Student: Which surface does this nanobody cover? Its target is a cyanobacterial HicB family antitoxin from a type II toxin-antitoxin system.

Target: MLNYKGYTGQLNIDIEAGLIFGRVLGIRDVVTFKGDTVVEAKQAFQDSVDDYLEFCQELGQEPD

Starting nanobody: QVQLQESGGGLEQAGDSLRLSCAASGLTSSNYAMGWFRQAPGKEREFVAYIDGSDGSTYYTNSVKGRFTISRDNAKNTVYLQMNSLKPEDTAVYYCARALGNAIDRSEEYYHYWGQGTQVTVSS

Tutor: It covers the target's strand region from V30 to K34 and a neighboring helical face, where acidic D51, E54 and E58 lie beside aromatic Y52 and F55. The binder's CDR3 makes most of the contacts. Numbering is sequential along each chain, with no antibody scheme. All structures and outcomes here are model predictions, so experiments might show something different.

Student: Would L100->K/Y113->F be preferred over the starting design?

Tutor: No, it is predicted to bind far worse, with no reliable placement on the target. Binder L100 originally rests against the target's V31, D51, Y52 and F55, and lysine may fit poorly in that largely hydrophobic patch. Phenylalanine also lacks the hydroxyl with which binder Y113 bonds to target E58. Either change could be responsible.

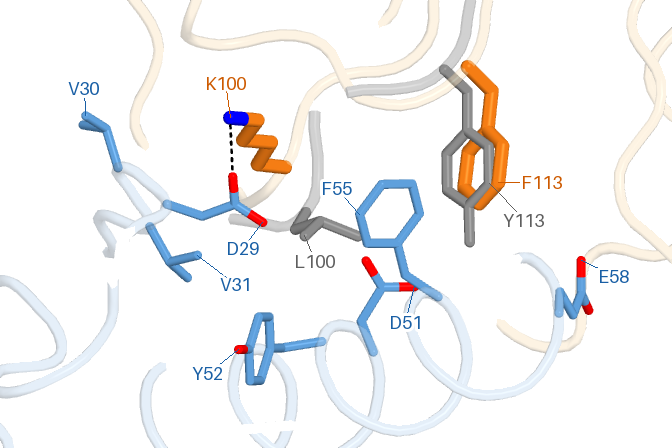
L100->K/Y113->F near target V31, Y52, F55 and E58, with old side chains gray, new ones orange and target residues blue. Only one of the repeated predictions is pictured each time, with dashes for its possible hydrogen bonds; the description keeps to bonds found in a majority of the models.

Student: How does S54->N/L100->H/A103->S/I104->G affect affinity?

Tutor: Predicted affinity increases, and all four carry forward. Binder H100 keeps leucine's packing on target V31, Y52 and F55, adding a hydrogen bond to D51 and a backbone bond to S48. A polar ring plausibly suits this boundary between hydrophobic and charged surface. Binder N54 packs more fully on target K34, S103 keeps one of alanine's backbone bonds to target T32, and position 104 has no stable contact before or after. Some hydrogen bonds elsewhere are lost, and no replacement earns individual credit.

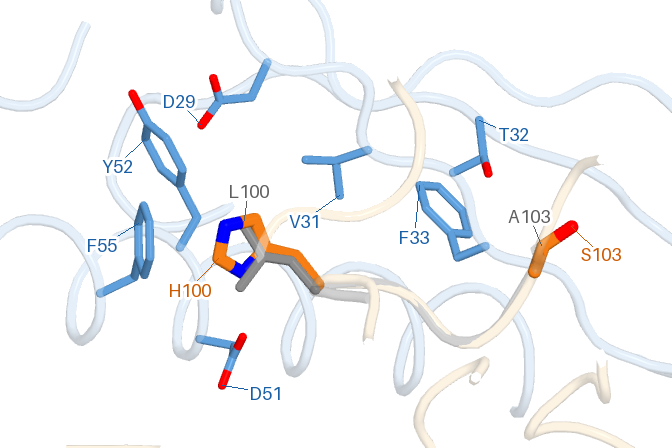
L100->H/A103->S beside target V31, T32, F33, D51, Y52 and F55.

Student: Is N54->D/R98->M/Y110->R/Y113->S expected to keep, gain or lose binding?

Tutor: It is likely to lose heavily, and no dependable complex emerges. Methionine cannot reproduce binder R98's salt bridge to target D51. Two tyrosine rings also go, one from target V30 and T32, the other from F55, while binder N54's contact with target K34 is put at risk. Too much changes to single out a cause.

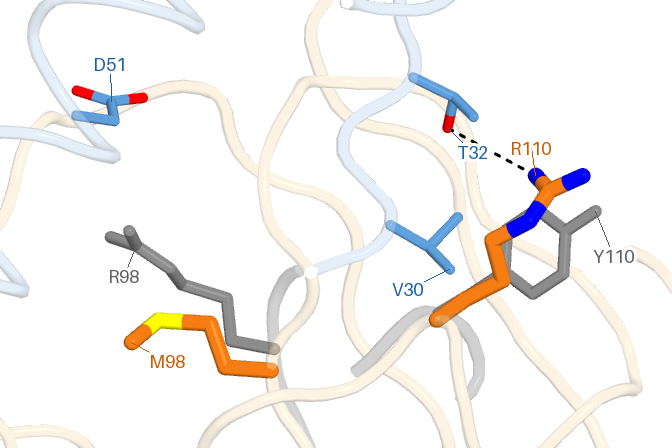
Y110->R/R98->M with target V30, T32 and D51.

Student: What does L27->R/E109->L do to the interaction?

Tutor: It tightens the modelled interaction, giving the best design so far. Binder L27 in CDR1 has no lasting contact, whereas arginine forms salt bridges to target D51 and E58 and packs on E54. A long, positive side chain complements that acidic helix. Binder L109 touches target V30 less than glutamate does, so arginine is the likelier contributor, though it is not tested alone.

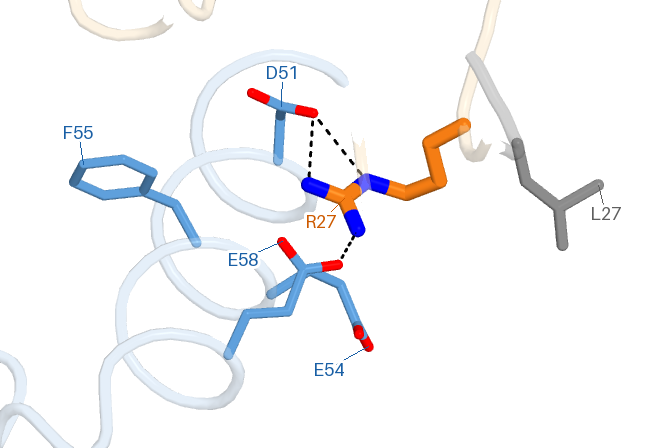
L27->R beside target D51, E54, F55 and E58.

Student: Can R27->L/H100->L/S103->A/L109->E be regarded as beneficial?

Tutor: No, it is predicted to be strongly detrimental. These reversions remove binder R27's salt bridges and the hydrogen bonds that H100 now makes to target D29 and D51. Leucine at 100 still packs, A103 keeps serine's contacts, and E109 regains packing on target V30. Since binder Y32 and Y113 also lose their bonds to target D51, I infer that the polar network around this aspartate matters.

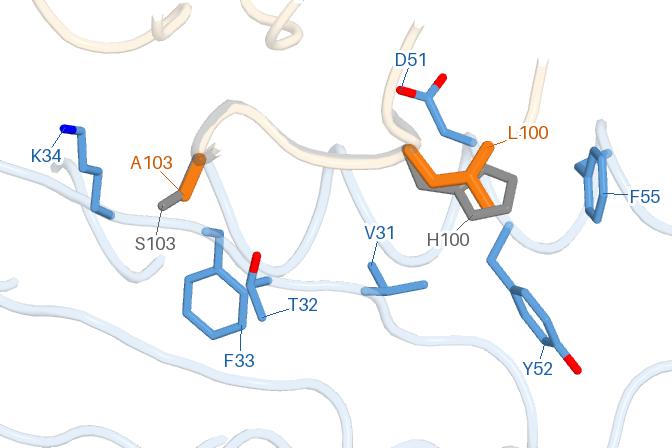
H100->L/S103->A among target V31, T32, F33, K34, D51, Y52 and F55.

Student: In the model, does H100->F/S103->Q tighten or loosen the complex?

Tutor: The modelled complex loosens greatly. Binder F100 fills the same patch but cannot make histidine's hydrogen bonds to target D29 and D51. Binder Q103 still touches target F33 and K34, yet loses both the packing and the backbone bond to T32. The pair seems to sacrifice polar anchoring on helix and strand together.

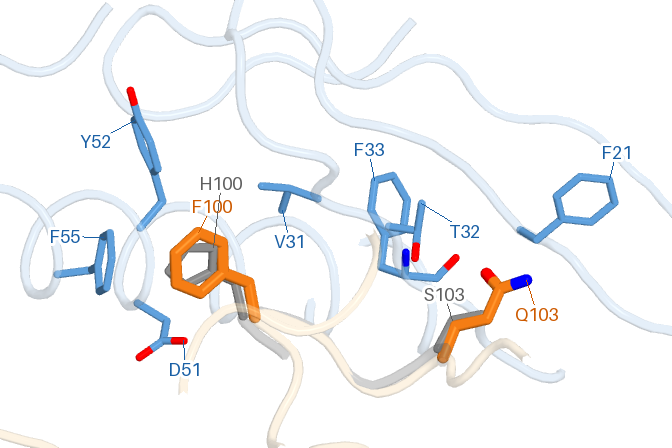
H100->F/S103->Q near target T32, F33, D51, Y52 and F55.

Student: Would S30->L/Y32->R be preferred over the best design so far?

Tutor: Yes, it is predicted to bind better, and both replacements are kept. Binder Y32 packs on and hydrogen-bonds to target D51. Arginine instead bonds to the backbone of target D47 and packs on both aspartates, bringing more positive charge to the acidic helix. Binder H100 meanwhile trades its bond to target D29 for packing on D51. Position 30 makes no persistent contact either way, which points toward arginine without proving it.

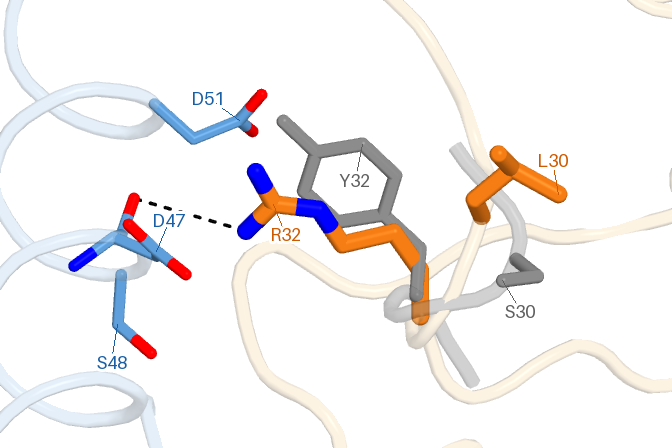
Y32->R/S30->L with target D47, S48 and D51.

Student: What is the effect of R32->T/Y113->W on affinity?

Tutor: Computed affinity falls sharply. Binder T32 appears too short to reach target D47 and D51. Binder W113 keeps tyrosine's bond to target D51 and its packing on F55, and spreads onto E54 and E58. That broader contact does not rescue the pair, though tryptophan's own effect is unknown.

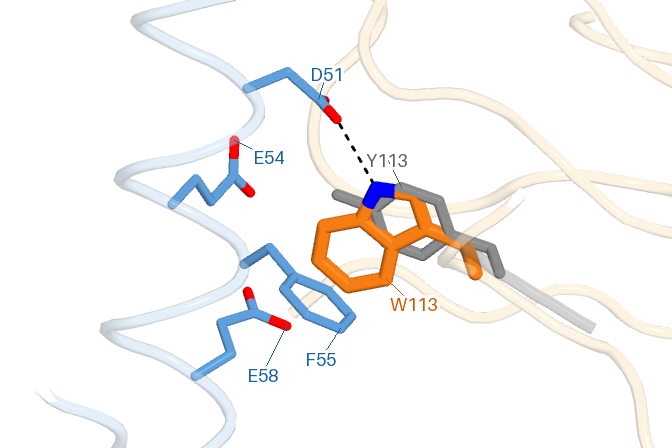
Y113->W against target D51, E54, F55 and E58.

Student: Should R32->L/D52->F/D55->W/Y113->K keep, gain or lose binding?

Tutor: A large loss is expected, and the model finds no convincing arrangement. The replacements remove binder R32's hydrogen bond to target D47, binder D52's salt bridge to target K34, and the Y113 ring that covers target F55. They also put a bulky tryptophan at binder position 55, which only grazes target K34. Hydrophobic groups may be poor partners for these charged sites.

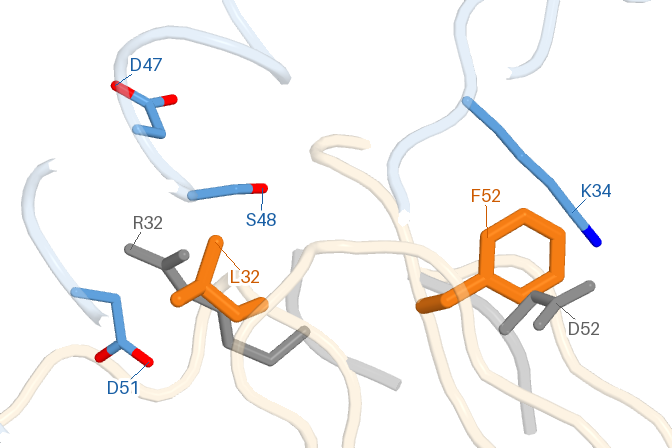
R32->L/D52->F near target K34, D47, S48 and D51.

Student: What happens to the interaction with R32->L/N102->D?

Tutor: It is predicted to loosen severely, leaving no trustworthy bound structure. Binder N102 packs on target F33 and K34 and bonds to the K34 backbone. Aspartate has a similar shape, but carries a charge and lacks the amide's hydrogen-bond donor. Leucine again removes binder R32's positive charge from the helix, so both are suspects.

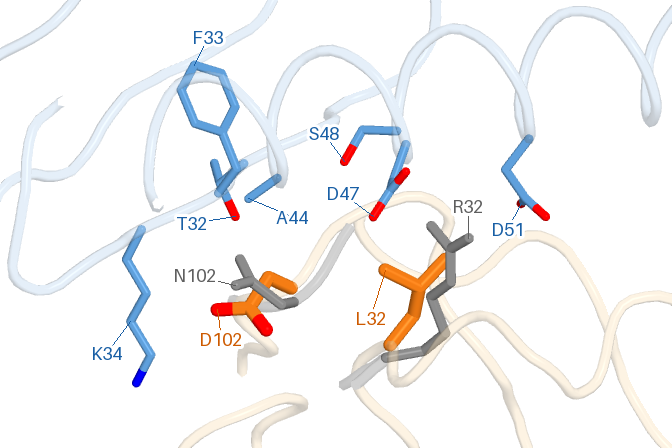
N102->D/R32->L with target F33, K34, D47 and D51.

Student: Is R27->T/Y110->F beneficial?

Tutor: No, the prediction is plainly worse. Binder F110 preserves tyrosine's packing on target V30 and T32, while binder T27 loses the salt bridges to target D51 and E58. Those bridges are the likeliest explanation, and a new one between binder D55 and target K34 does not make up the difference.

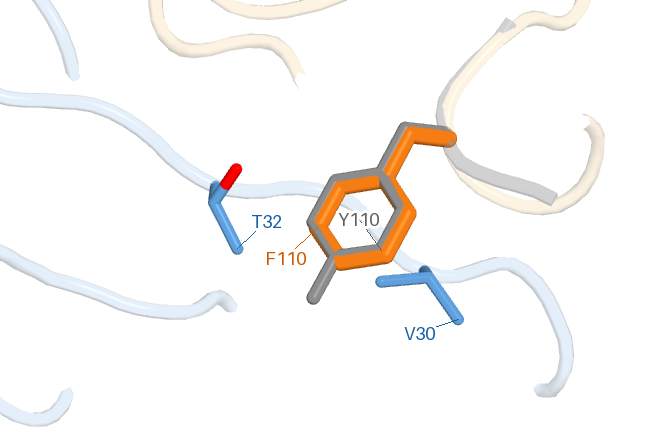
Y110->F beside target V30 and T32.

Student: Does R32->Q/N102->M tighten or loosen the modelled complex?

Tutor: It loosens it greatly, and the binder's position becomes uncertain. Glutamine is polar, but shorter than binder R32 and uncharged, so it may serve target D47 and D51 less well. Methionine lacks the amide that binder N102 offers the backbone of target K34. Their effects cannot be separated here.

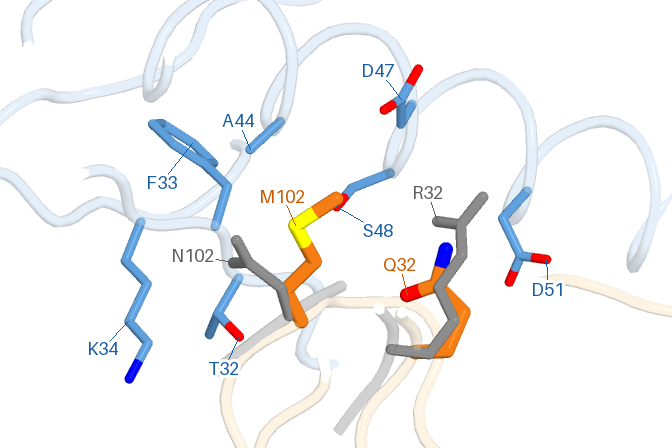
N102->M/R32->Q near target F33, K34, D47 and D51.

Student: Would N54->Y/H100->F/L109->E/Y110->A be preferred?

Tutor: No, the best design so far is predicted to bind far better. Binder Y54 extends beyond target K34 to L19, G35 and D36, hydrogen-bonding to D36. However, binder F100 loses the bond to target D51 while gaining a backbone bond to S48, and A110 loses contact with target T32. Position 109 still only brushes target V30. Binder Y113's bond to target D51 also disappears, so gains at the edge may be outweighed by central losses.

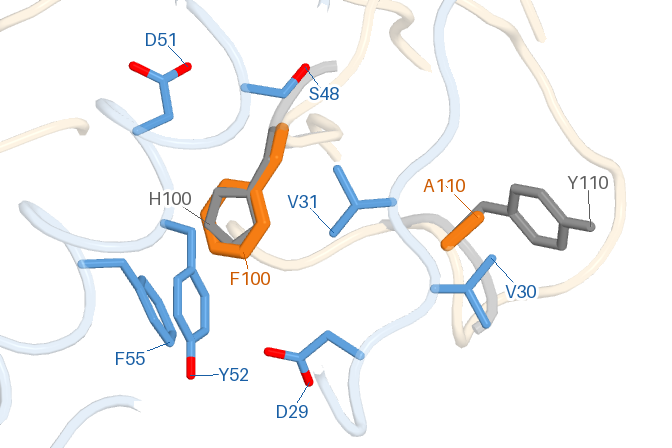
H100->F/Y110->A among target V30, V31, S48, D51, Y52 and F55.

Student: How does affinity respond to N102->M/S103->L?

Tutor: Predicted affinity drops steeply. Binder M102 loses asparagine's contacts with target K34 and forms backbone bonds with T32 instead. Binder L103 keeps its T32 bond and reaches target F21, but leaves F33. Binder Y113 also loses its bond to target D51. Larger side chains may shift the loop, although these contacts do not fully explain so large a decline.

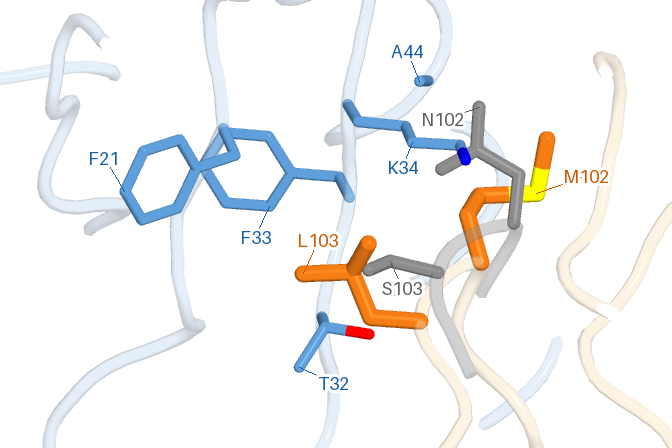
S103->L/N102->M beside target F21, T32, F33 and K34.

Student: Is G101->W/L109->Y expected to keep, gain or lose binding?

Tutor: It is expected to lose a great deal, with no credible docking. Binder G101 lightly touches target T32 and S48, between strand and helix, where tryptophan probably has no room. Glycine may also permit a necessary backbone shape. Binder L109 only skims target V30, making tyrosine there a less obvious culprit.

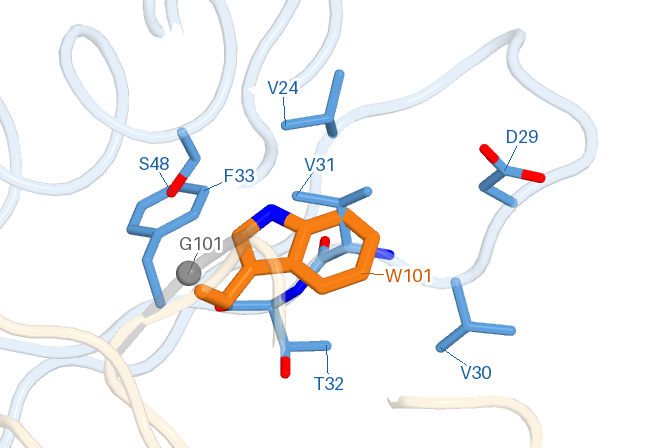
G101->W laid onto the earlier design's pose, near target V31, T32, F33 and S48.

Student: And what does D52->L/D55->E do to the interaction?

Tutor: Nothing notable; the predicted interaction holds, and the best design so far is retained. Binder L52 still packs on target K34 without aspartate's salt bridge, while binder G53 gains a backbone bond to that lysine. Binder E55, replacing a residue that grazes target K34, approaches the like charge of target D36. The salt bridge seems dispensable in this combination.

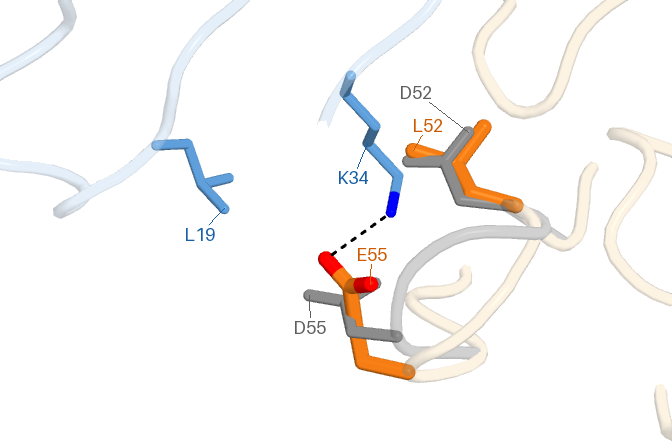
D52->L/D55->E with target L19 and K34.

Student: Which design is best overall?

Tutor: The one combining S54->N/L100->H/A103->S/I104->G, L27->R/E109->L and S30->L/Y32->R. It is predicted to bind far better than the start, with a confidently modelled interface.

Its sequence is: QVQLQESGGGLEQAGDSLRLSCAASGRTSLNRAMGWFRQAPGKEREFVAYIDGNDGSTYYTNSVKGRFTISRDNAKNTVYLQMNSLKPEDTAVYYCARAHGNSGDRSELYYHYWGQGTQVTVSS

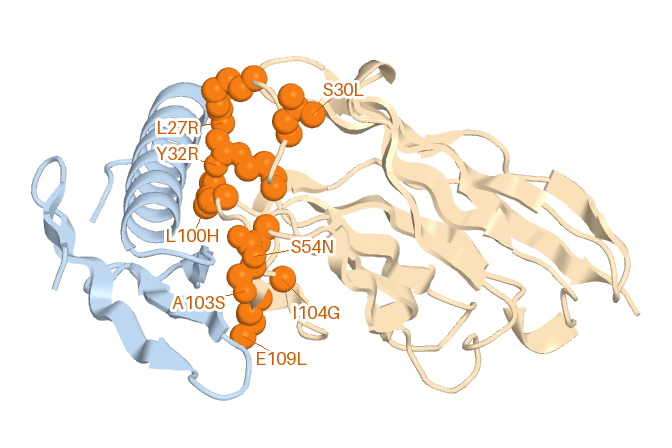
The final complex, with the target pale blue, the binder pale orange and side chains that differ from the start as orange spheres.

Student: So what does this target want from a binder?

Tutor: The predictions favor positive charge along its acidic helix. Binder R27 pairs with target D51 and E58, R98 pairs with D51, and R32 lies against D47 and D51. They also favor rings that both pack and hydrogen-bond: binder H100 and Y113 each touch target F55 while bonding to D51. Along the strand, they favor compact residues at binder G101, N102 and S103, an aromatic ring at 110 over target V30 and T32, and H112 bonding to the V30 backbone. Binder positions 52 and 55 appear more tolerant.

These preferences are inferred from combined replacements. They argue against removing the arginines, putting a purely hydrophobic residue at binder position 100, or crowding 101 to 103, even when a larger side chain adds contacts.